# Reading a minibinder's interface with a SpoIIAA-like protein

The starting design is a 64-residue minibinder that lays two helices and their connecting loop against a SpoIIAA-like protein from Hyphomicrobiales. All structures and binding effects here are computed, not measured.

Target: MLAIEKQEEDRVFVHLCGPLNADLMQAGLEDLIEAAEDLTNGTMLYVIDDFEWPTAGALAVELKMMPDLLRLLGKFRKCAVLCDAGWIRKVAEIEGMLIPGLEIKSFVSKDREAAENWLTRA

Starting design: VNYEAYYRFYLFRYRLYLQYALAGGPEAEEIARLAAIARRYARYYYRRYRRARNRRFFRALLRR

Co-folded model of the target and the binder:
Amino acid sequence: MLAIEKQEEDRVFVHLCGPLNADLMQAGLEDLIEAAEDLTNGTMLYVIDDFEWPTAGALAVELKMMPDLLRLLGKFRKCAVLCDAGWIRKVAEIEGMLIPGLEIKSFVSKDREAAENWLTRA
Amino acid sequence: VNYEAYYRFYLFRYRLYLQYALAGGPEAEEIARLAAIARRYARYYYRRYRRARNRRFFRALLRR
């Protein structure tokens, strides 16, 4: 499952749970692009539950859409990643270092309140 | 377009997909093919980054 919800205060909520196939990846990425279309300095709350590797088809979709995703990320100033898998938290923070103008910080899932507080700071 | 960011992101994807392929799951060969595609994208954007950087350097040099 990859669910996207545009919330108030230029917040986008993203929820990844379980494995993605090509159709789910494409629909979710299109939803994310649409949710962020009008943002200029948004924040993202990204919750990862029960991570499983996507199918090869889903990875192919991600590669094809990567230029659009990288342009989209320029619309955000902060992204908080909630995940209990330590290696995923490291991957997310490394990716944040690759994108100028975006701060990515990771949290364990129980620390959602801390993550939301961090997103509201300037 | 930030060609360096595109290059680094595709390079990082190449490394992730390669690790996933080496884990030996049922799709390992297709994922390895996708890792090779990510590497080709990284190389493309690296060339674009280097070309743009070299053009800026050359213009700065000519303004002396």
């Amino acid at each position: 499952m990859l669910a996207i919800e545009k919330q108030e205060e230029d917040r986008v909520f993203v929820h990844l749970c379980g494995p993605l196939n090509a159709d789910l990846m494409q629909a979710g990425l299109e939803d994310l692009i649409e949710a962020a279309e009008d943002l200029t300095n948004g924040t993202m709350l990204y919750v990862i539950d029960d991570f499983e590797w996507p199918t090869a088809g889903a990875l192919a979709v991600e590669l094809k859409m990567m230029p659009d995703l990288l342009r989209l990320l320029g619309k955000f100033r902060k992204c908080a990643v909630l995940c209990d898998a330590g290696w995923i938290r490291k991957v997310a923070e490394i990716e944040g270092m690759l994108i100028p103008g975006l701060e990515i910080k990771s949290f364990v899932s129980k620390d959602r309140e801390a993550a939301e507080n961090w997103l509201t700071r300037a | 377009v930030n060609y360096e960011a595109y290059y680094r992101f595709y390079l990082f994807r190449y490394r992730l997909y390669l690790q996933y392929a080496l884990a030996g799951g049922p799709e390992a060969e297709e994922i390895a093919r996708l890792a090779a595609i990510a590497r080709r994208y990284a190389r493309y954007y690296y060339r674009r980054y280097r070309r743009a950087r070299n053009r800026r350097f050359f213009r700065a040099l000519l303004r002396r």

On the binder's first helix, Phe9 and Phe12 cover a largely nonpolar surface around the target's Leu98, while Arg13 forms salt bridges with target Glu62 and Glu95. The binder's loop meets target Thr55 and Ala56, and its second helix follows the target helix from Ala56 to Leu63. Each round alters the template, meaning the best design so far.

## Along the target from Trp53 to Pro67

The binder's Tyr20 touches target Trp53 and Leu59 and hydrogen-bonds to the backbone of Pro54. Is Y20L predicted to strengthen or weaken binding?

It is predicted to weaken it. Leucine retains only the contact with Trp53, suggesting that it is too short to replace the tyrosine.

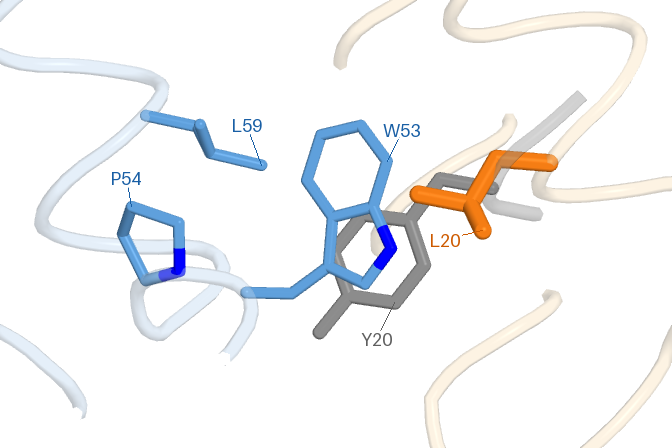
Y20L beside target Trp53, Pro54 and Leu59, with the old side chain gray, the new one orange and target residues blue. Only one of the repeated predictions is pictured each time, with dashes for its possible hydrogen bonds; the text follows the consensus of the predictions, so the two can differ.

The binder's Tyr10 rests on target Leu63 and Met66 and hydrogen-bonds to Leu63's backbone. Its Leu16 grazes target Trp53 and Val91, and its Ile37 grazes Leu63. Does Y10F+L16W+I37R strengthen binding?

No, predicted binding gets weaker. Phe10 adds target Pro67, Trp16 meets target Trp53 and Trp87, and Arg37 lies against Leu63. Losing the tyrosine's hydrogen bond may outweigh these gains, though no swap is tested alone.

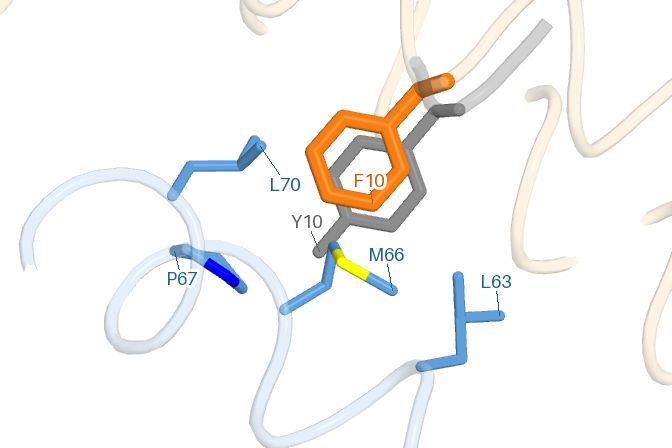
Y10F with target Leu63, Met66, Pro67 and Leu70.

In the binder's loop, Glu27 sits against target Thr55 and Ala56 and hydrogen-bonds to Ala56's backbone. Would E27S compromise the binder's hold?

Yes, and the predicted loss is large. Serine makes no lasting contact, and binder Tyr20 loses its own hydrogen bond. Glutamate probably anchors this end by reaching the start of a target helix, where exposed backbone NH groups suit a negative charge.

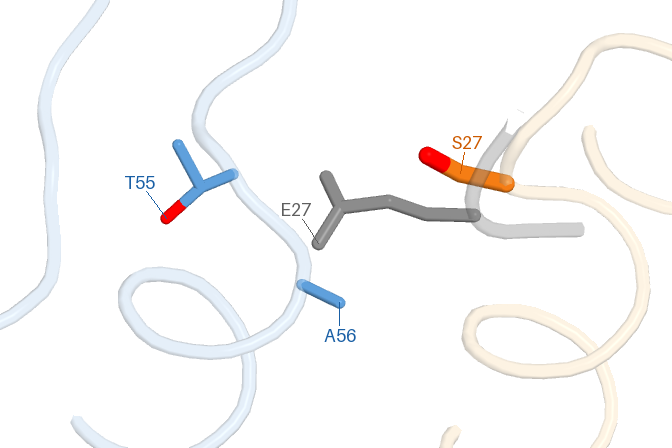
E27S with target Thr55 and Ala56.

## The ends of the binder's first helix

The binder's Ala5 only brushes target Leu98 and Pro100. Up, down or flat: where does predicted binding go after A5M?

Up, and A5M joins the template. Methionine settles against target Ile99 and Pro100. Its long, flexible side chain likely covers nonpolar surface beyond alanine's reach.

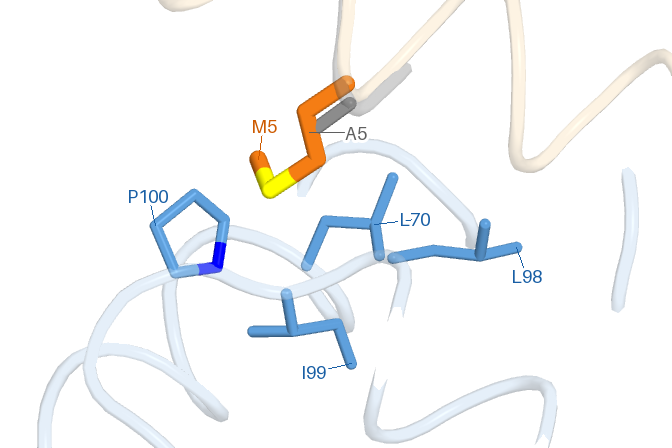
A5M with target Leu70, Leu98, Ile99 and Pro100.

The binder's Tyr6 lies on target Pro67 and Leu70. Its Tyr17 covers target Leu59 and Leu63 and hydrogen-bonds to Glu62, while its Glu27 holds the Ala56 backbone. Does Y6L+Y17G+E27Q do anything to binding?

Yes, it is predicted to weaken it. Leu6 keeps the tyrosine's partners, but Gly17 has no steady contact and Gln27 lacks the loop's hydrogen bond. Either loss could matter, and glycine may also destabilize the helix.

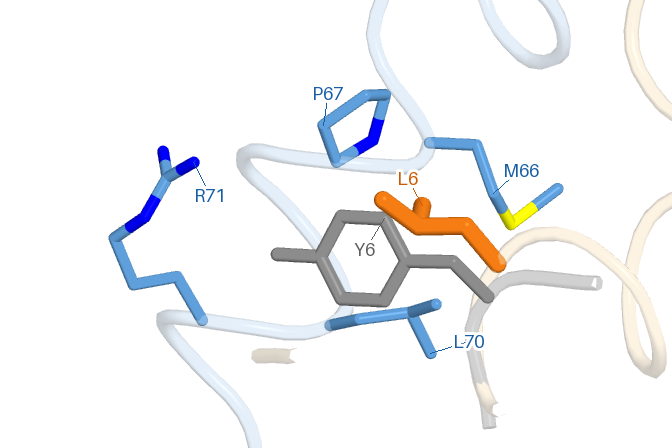
Y6L with target Met66, Pro67, Leu70 and Arg71.

Y17F+Y20K+I37E replaces the binder tyrosines that hydrogen-bond to target Glu62 and Pro54, along with Ile37, which in this template touches target Leu63. Is the variant predicted to bind more strongly or more weakly?

More strongly, and all three swaps enter the template. Phe17 keeps target Leu59 and Leu63 and adds Trp53, Lys20 also leans on Trp53, and Glu37 has no steady partner. Both hydrogen bonds disappear, so neither seems essential. Better nonpolar packing around Phe17 may compensate, but the credit cannot be assigned to one swap.

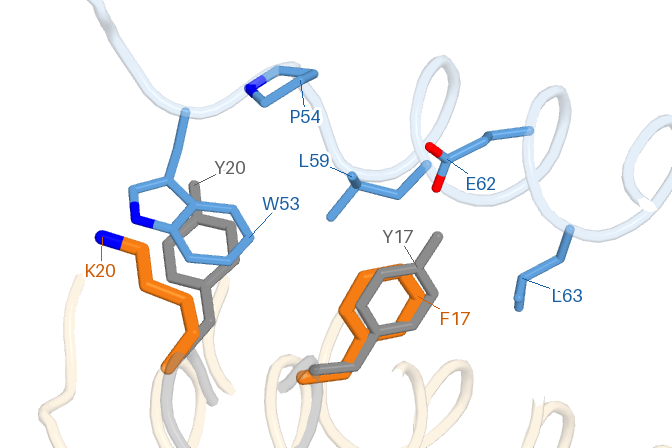
Y17F and Y20K with target Trp53, Pro54, Leu59, Glu62 and Leu63.

Just ahead of the first helix, the binder's Asn2 skims target Pro100. Does N2D strengthen binding?

No, predicted binding stays about the same, and the template keeps Asn2. Aspartate is just as peripheral, which probably explains why its charge matters little.

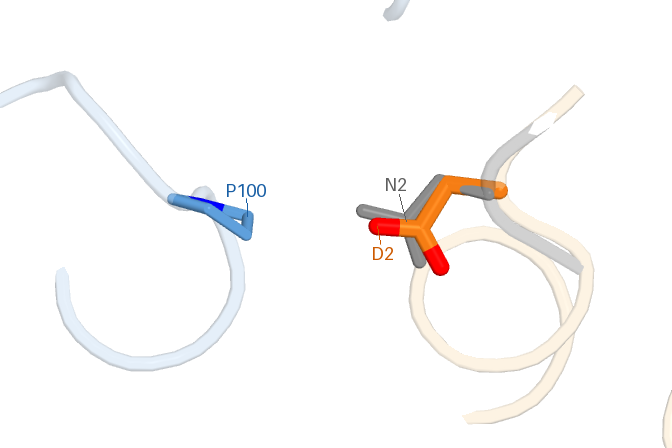
N2D with target Pro100.

## The middle of the binder's first helix

The binder's Phe9 nestles among target Met66, Leu70, Glu95, Leu98 and Ile99. Its Phe12 covers target Val91, Ile94, Glu95 and Leu98, and its Ile31 touches target Leu59. Would F9A+F12L+I31Y compromise the hold?

Yes, the modelled hold is far weaker. Ala9 reaches only Met66 and Leu70, Leu12 scarcely meets Glu95, and Tyr31 stays on Leu59. Removing both phenyl rings probably leaves the surface underfilled, although binder Glu27 also loses its hydrogen bond.

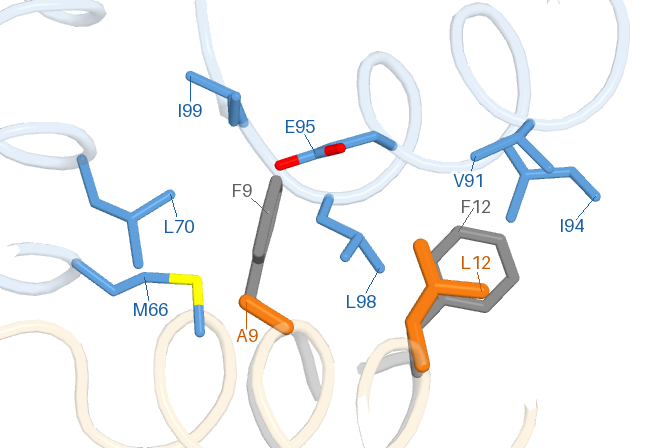
F9A and F12L with target Met66, Leu70, Val91, Ile94, Glu95, Leu98 and Ile99.

The binder's Tyr10 still touches target Leu63 and Met66 and hydrogen-bonds to Leu63's backbone. Is predicted binding up, down or flat after Y10R?

Down. Arginine reproduces those contacts, hydrogen bond included, so they do not explain the drop. The cost may be indirect: binder Arg13 and Leu34 leave target Leu63 as binder Glu37 and Tyr41 meet it, and binder Phe12 leaves target Leu98.

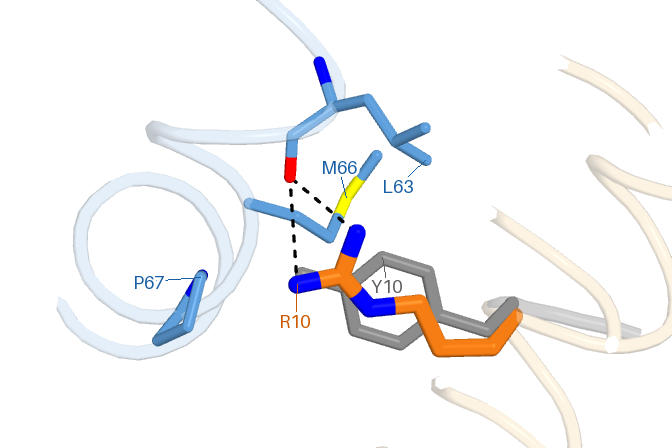
Y10R with target Leu63, Met66 and Pro67.

The binder's Phe9 spans the space between the target helices carrying Met66 and Leu98. Does F9M do anything to binding?

Not really; it is predicted to be neutral, and the template keeps Phe9. Methionine reaches all the same target residues, suggesting that nonpolar bulk matters more here than an aromatic ring.

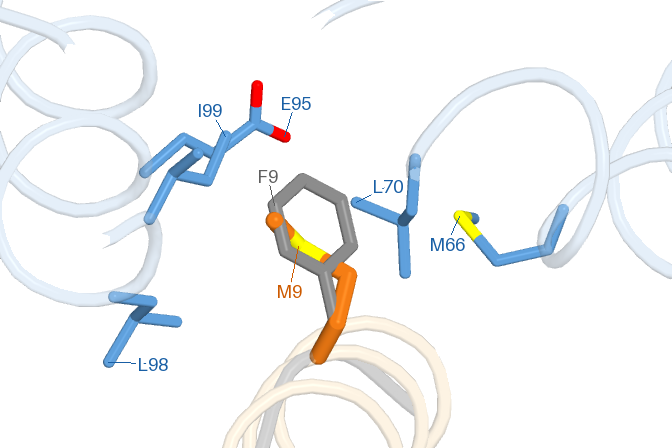
F9M with target Met66, Leu70, Glu95, Leu98 and Ile99.

F9M+R53M+N54S combines that swap with changes to binder Arg53 and Asn54, second-helix residues with no lasting target contact. Is it predicted to strengthen or weaken binding?

Neither; predicted binding is about the same, and the template stands. Met9 again fills the phenylalanine's place, while Met53 and Ser54 appear to lie outside the interface.

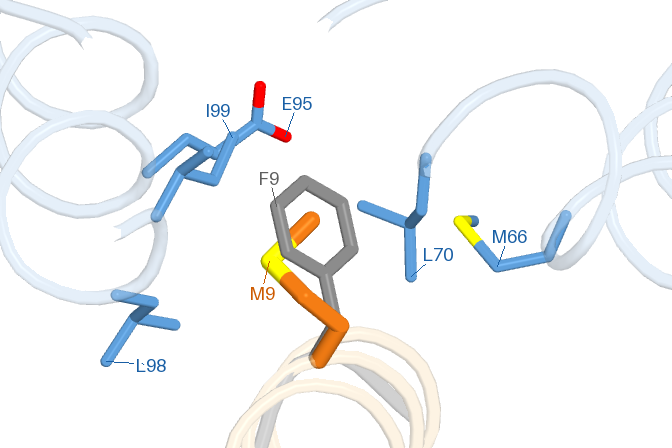
F9M in the combined variant, with target Met66, Leu70, Glu95, Leu98 and Ile99.

## Around target Leu59, Leu63 and Met66

The binder's Phe17 contacts target Trp53, Leu59 and Leu63. Does F17L strengthen binding?

No, computed binding stays about level, and Phe17 remains. Leucine touches only Leu59, while binder Glu37 and Tyr41 replace Arg13 and Leu34 against target Leu63. Nonpolar contact with Leu59 may be enough. The same exchange around Leu63 accompanies Y10R, so it is unlikely to explain that loss by itself.

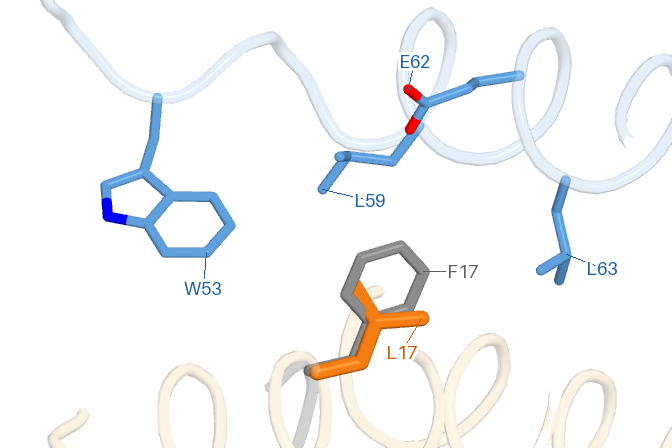
F17L with target Trp53, Leu59, Glu62 and Leu63.

F17Q puts an amide in place of that same ring beside target Trp53, Leu59 and Leu63. Would it compromise the hold?

Yes, the hold is expected to loosen. Glutamine only grazes Leu59, while the surrounding contacts shift just as they do with leucine. The comparison suggests that this position needs a side chain nonpolar enough to sit firmly on Leu59.

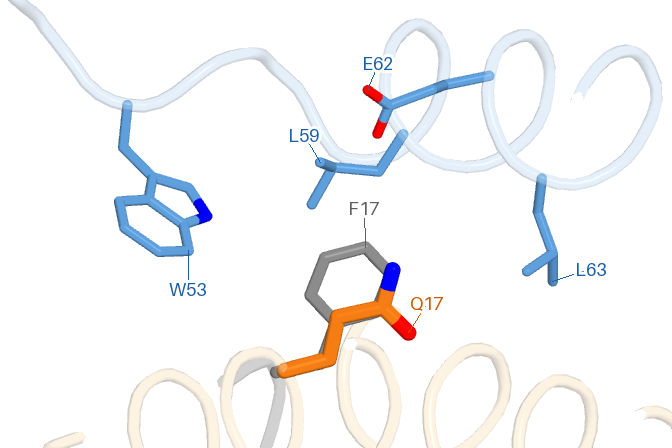
F17Q with target Trp53, Leu59, Glu62 and Leu63.

The binder's Phe9 lies between target Met66 and Leu98. Its Leu34 rests on target Ala56, Leu59, Ala60 and Leu63, and its Tyr41 brushes target Leu63 and Lys64. Up, down or flat after F9Y+L34R+Y41L?

Far down in predicted binding. The variant cannot be placed reliably on the target, so its contacts are unknown. Adding a hydroxyl at position 9 or a charge at position 34 could be costly in these largely nonpolar sites, but this round does not separate the swaps.

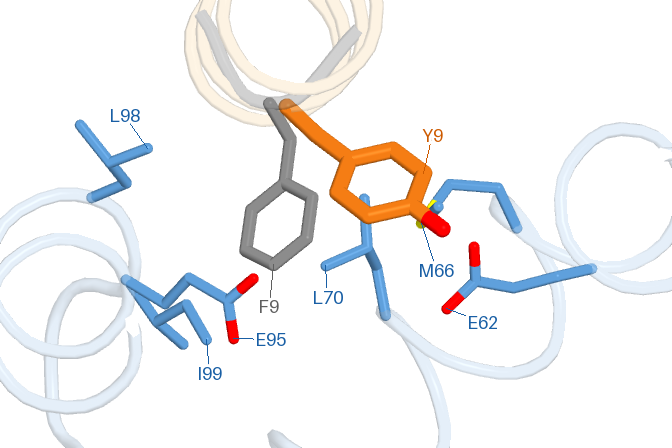
F9Y, overlaid on the template's pose, with target Glu62, Met66, Leu70, Glu95, Leu98 and Ile99.

The binder's Phe9 touches target Glu95 as well as Met66, Leu70, Leu98 and Ile99. Does F9K change binding at all?

Yes, it greatly weakens predicted binding, and no dependable bound arrangement emerges. Since the similarly long methionine is tolerated, the likely problem is burying lysine's charge, even with Glu95 nearby.

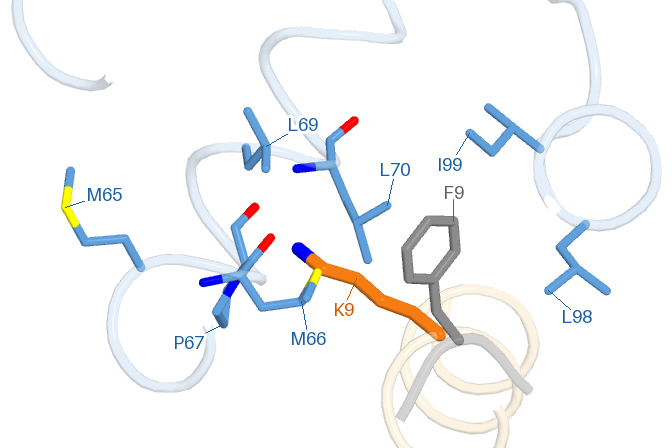
F9K, overlaid on the template's pose, with target residues including Met66, Leu70, Leu98 and Ile99.

The binder's Phe17, Leu34 and Ala38 all meet target Leu63, and the first two also cover Leu59. Is F17Y+L34F+A38G predicted to strengthen or weaken binding?

It is predicted to weaken it greatly. Tyr17 regains the hydrogen bond to target Glu62 but loses Trp53 and Leu63. Phe34 touches only target Ala56 and Ala60, and Gly38 hardly reaches Leu63. The swaps together probably spoil the fit around Leu63, and glycine may soften the second helix.

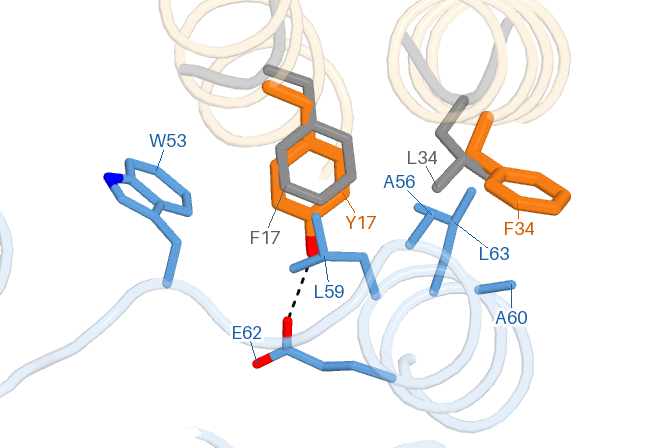
L34F and F17Y with target Trp53, Ala56, Leu59, Ala60, Glu62 and Leu63.

## The whole interface

The best design carries A5M+Y17F+Y20K+I37E. It is predicted to bind better than the start, with a confidently modelled interface.

Final design: VNYEMYYRFYLFRYRLFLQKALAGGPEAEEIARLAAEARRYARYYYRRYRRARNRRFFRALLRR

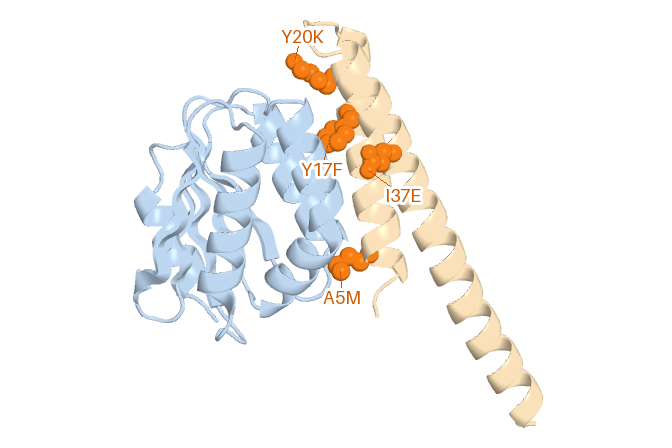
The final complex, with the target pale blue, the binder pale orange and the side chains changed by A5M+Y17F+Y20K+I37E as orange spheres.

The predictions favor a largely nonpolar face on the binder's first helix: methionine at 5 reaching target Ile99 and Pro100, phenylalanine or methionine at 9, and phenylalanine or leucine at 17 against target Leu59. Combined swaps also support keeping binder Phe12, Leu34 and Ala38, while Lys20 and Glu37 are supported only together with Phe17.

Among polar contacts, the predictions favor binder Tyr10 and Glu27, both hydrogen-bonded to the target's backbone. Binder Arg13 keeps its salt bridges, although no round tests its replacement. The changes to avoid are a buried charge at 9, arginine at 10, glutamine at 17, leucine at 20 and a short side chain at 27. With less certainty, the same goes for shrinking positions 9 and 12 together, placing a charge or ring at 34, and putting glycine on the contacting helix faces.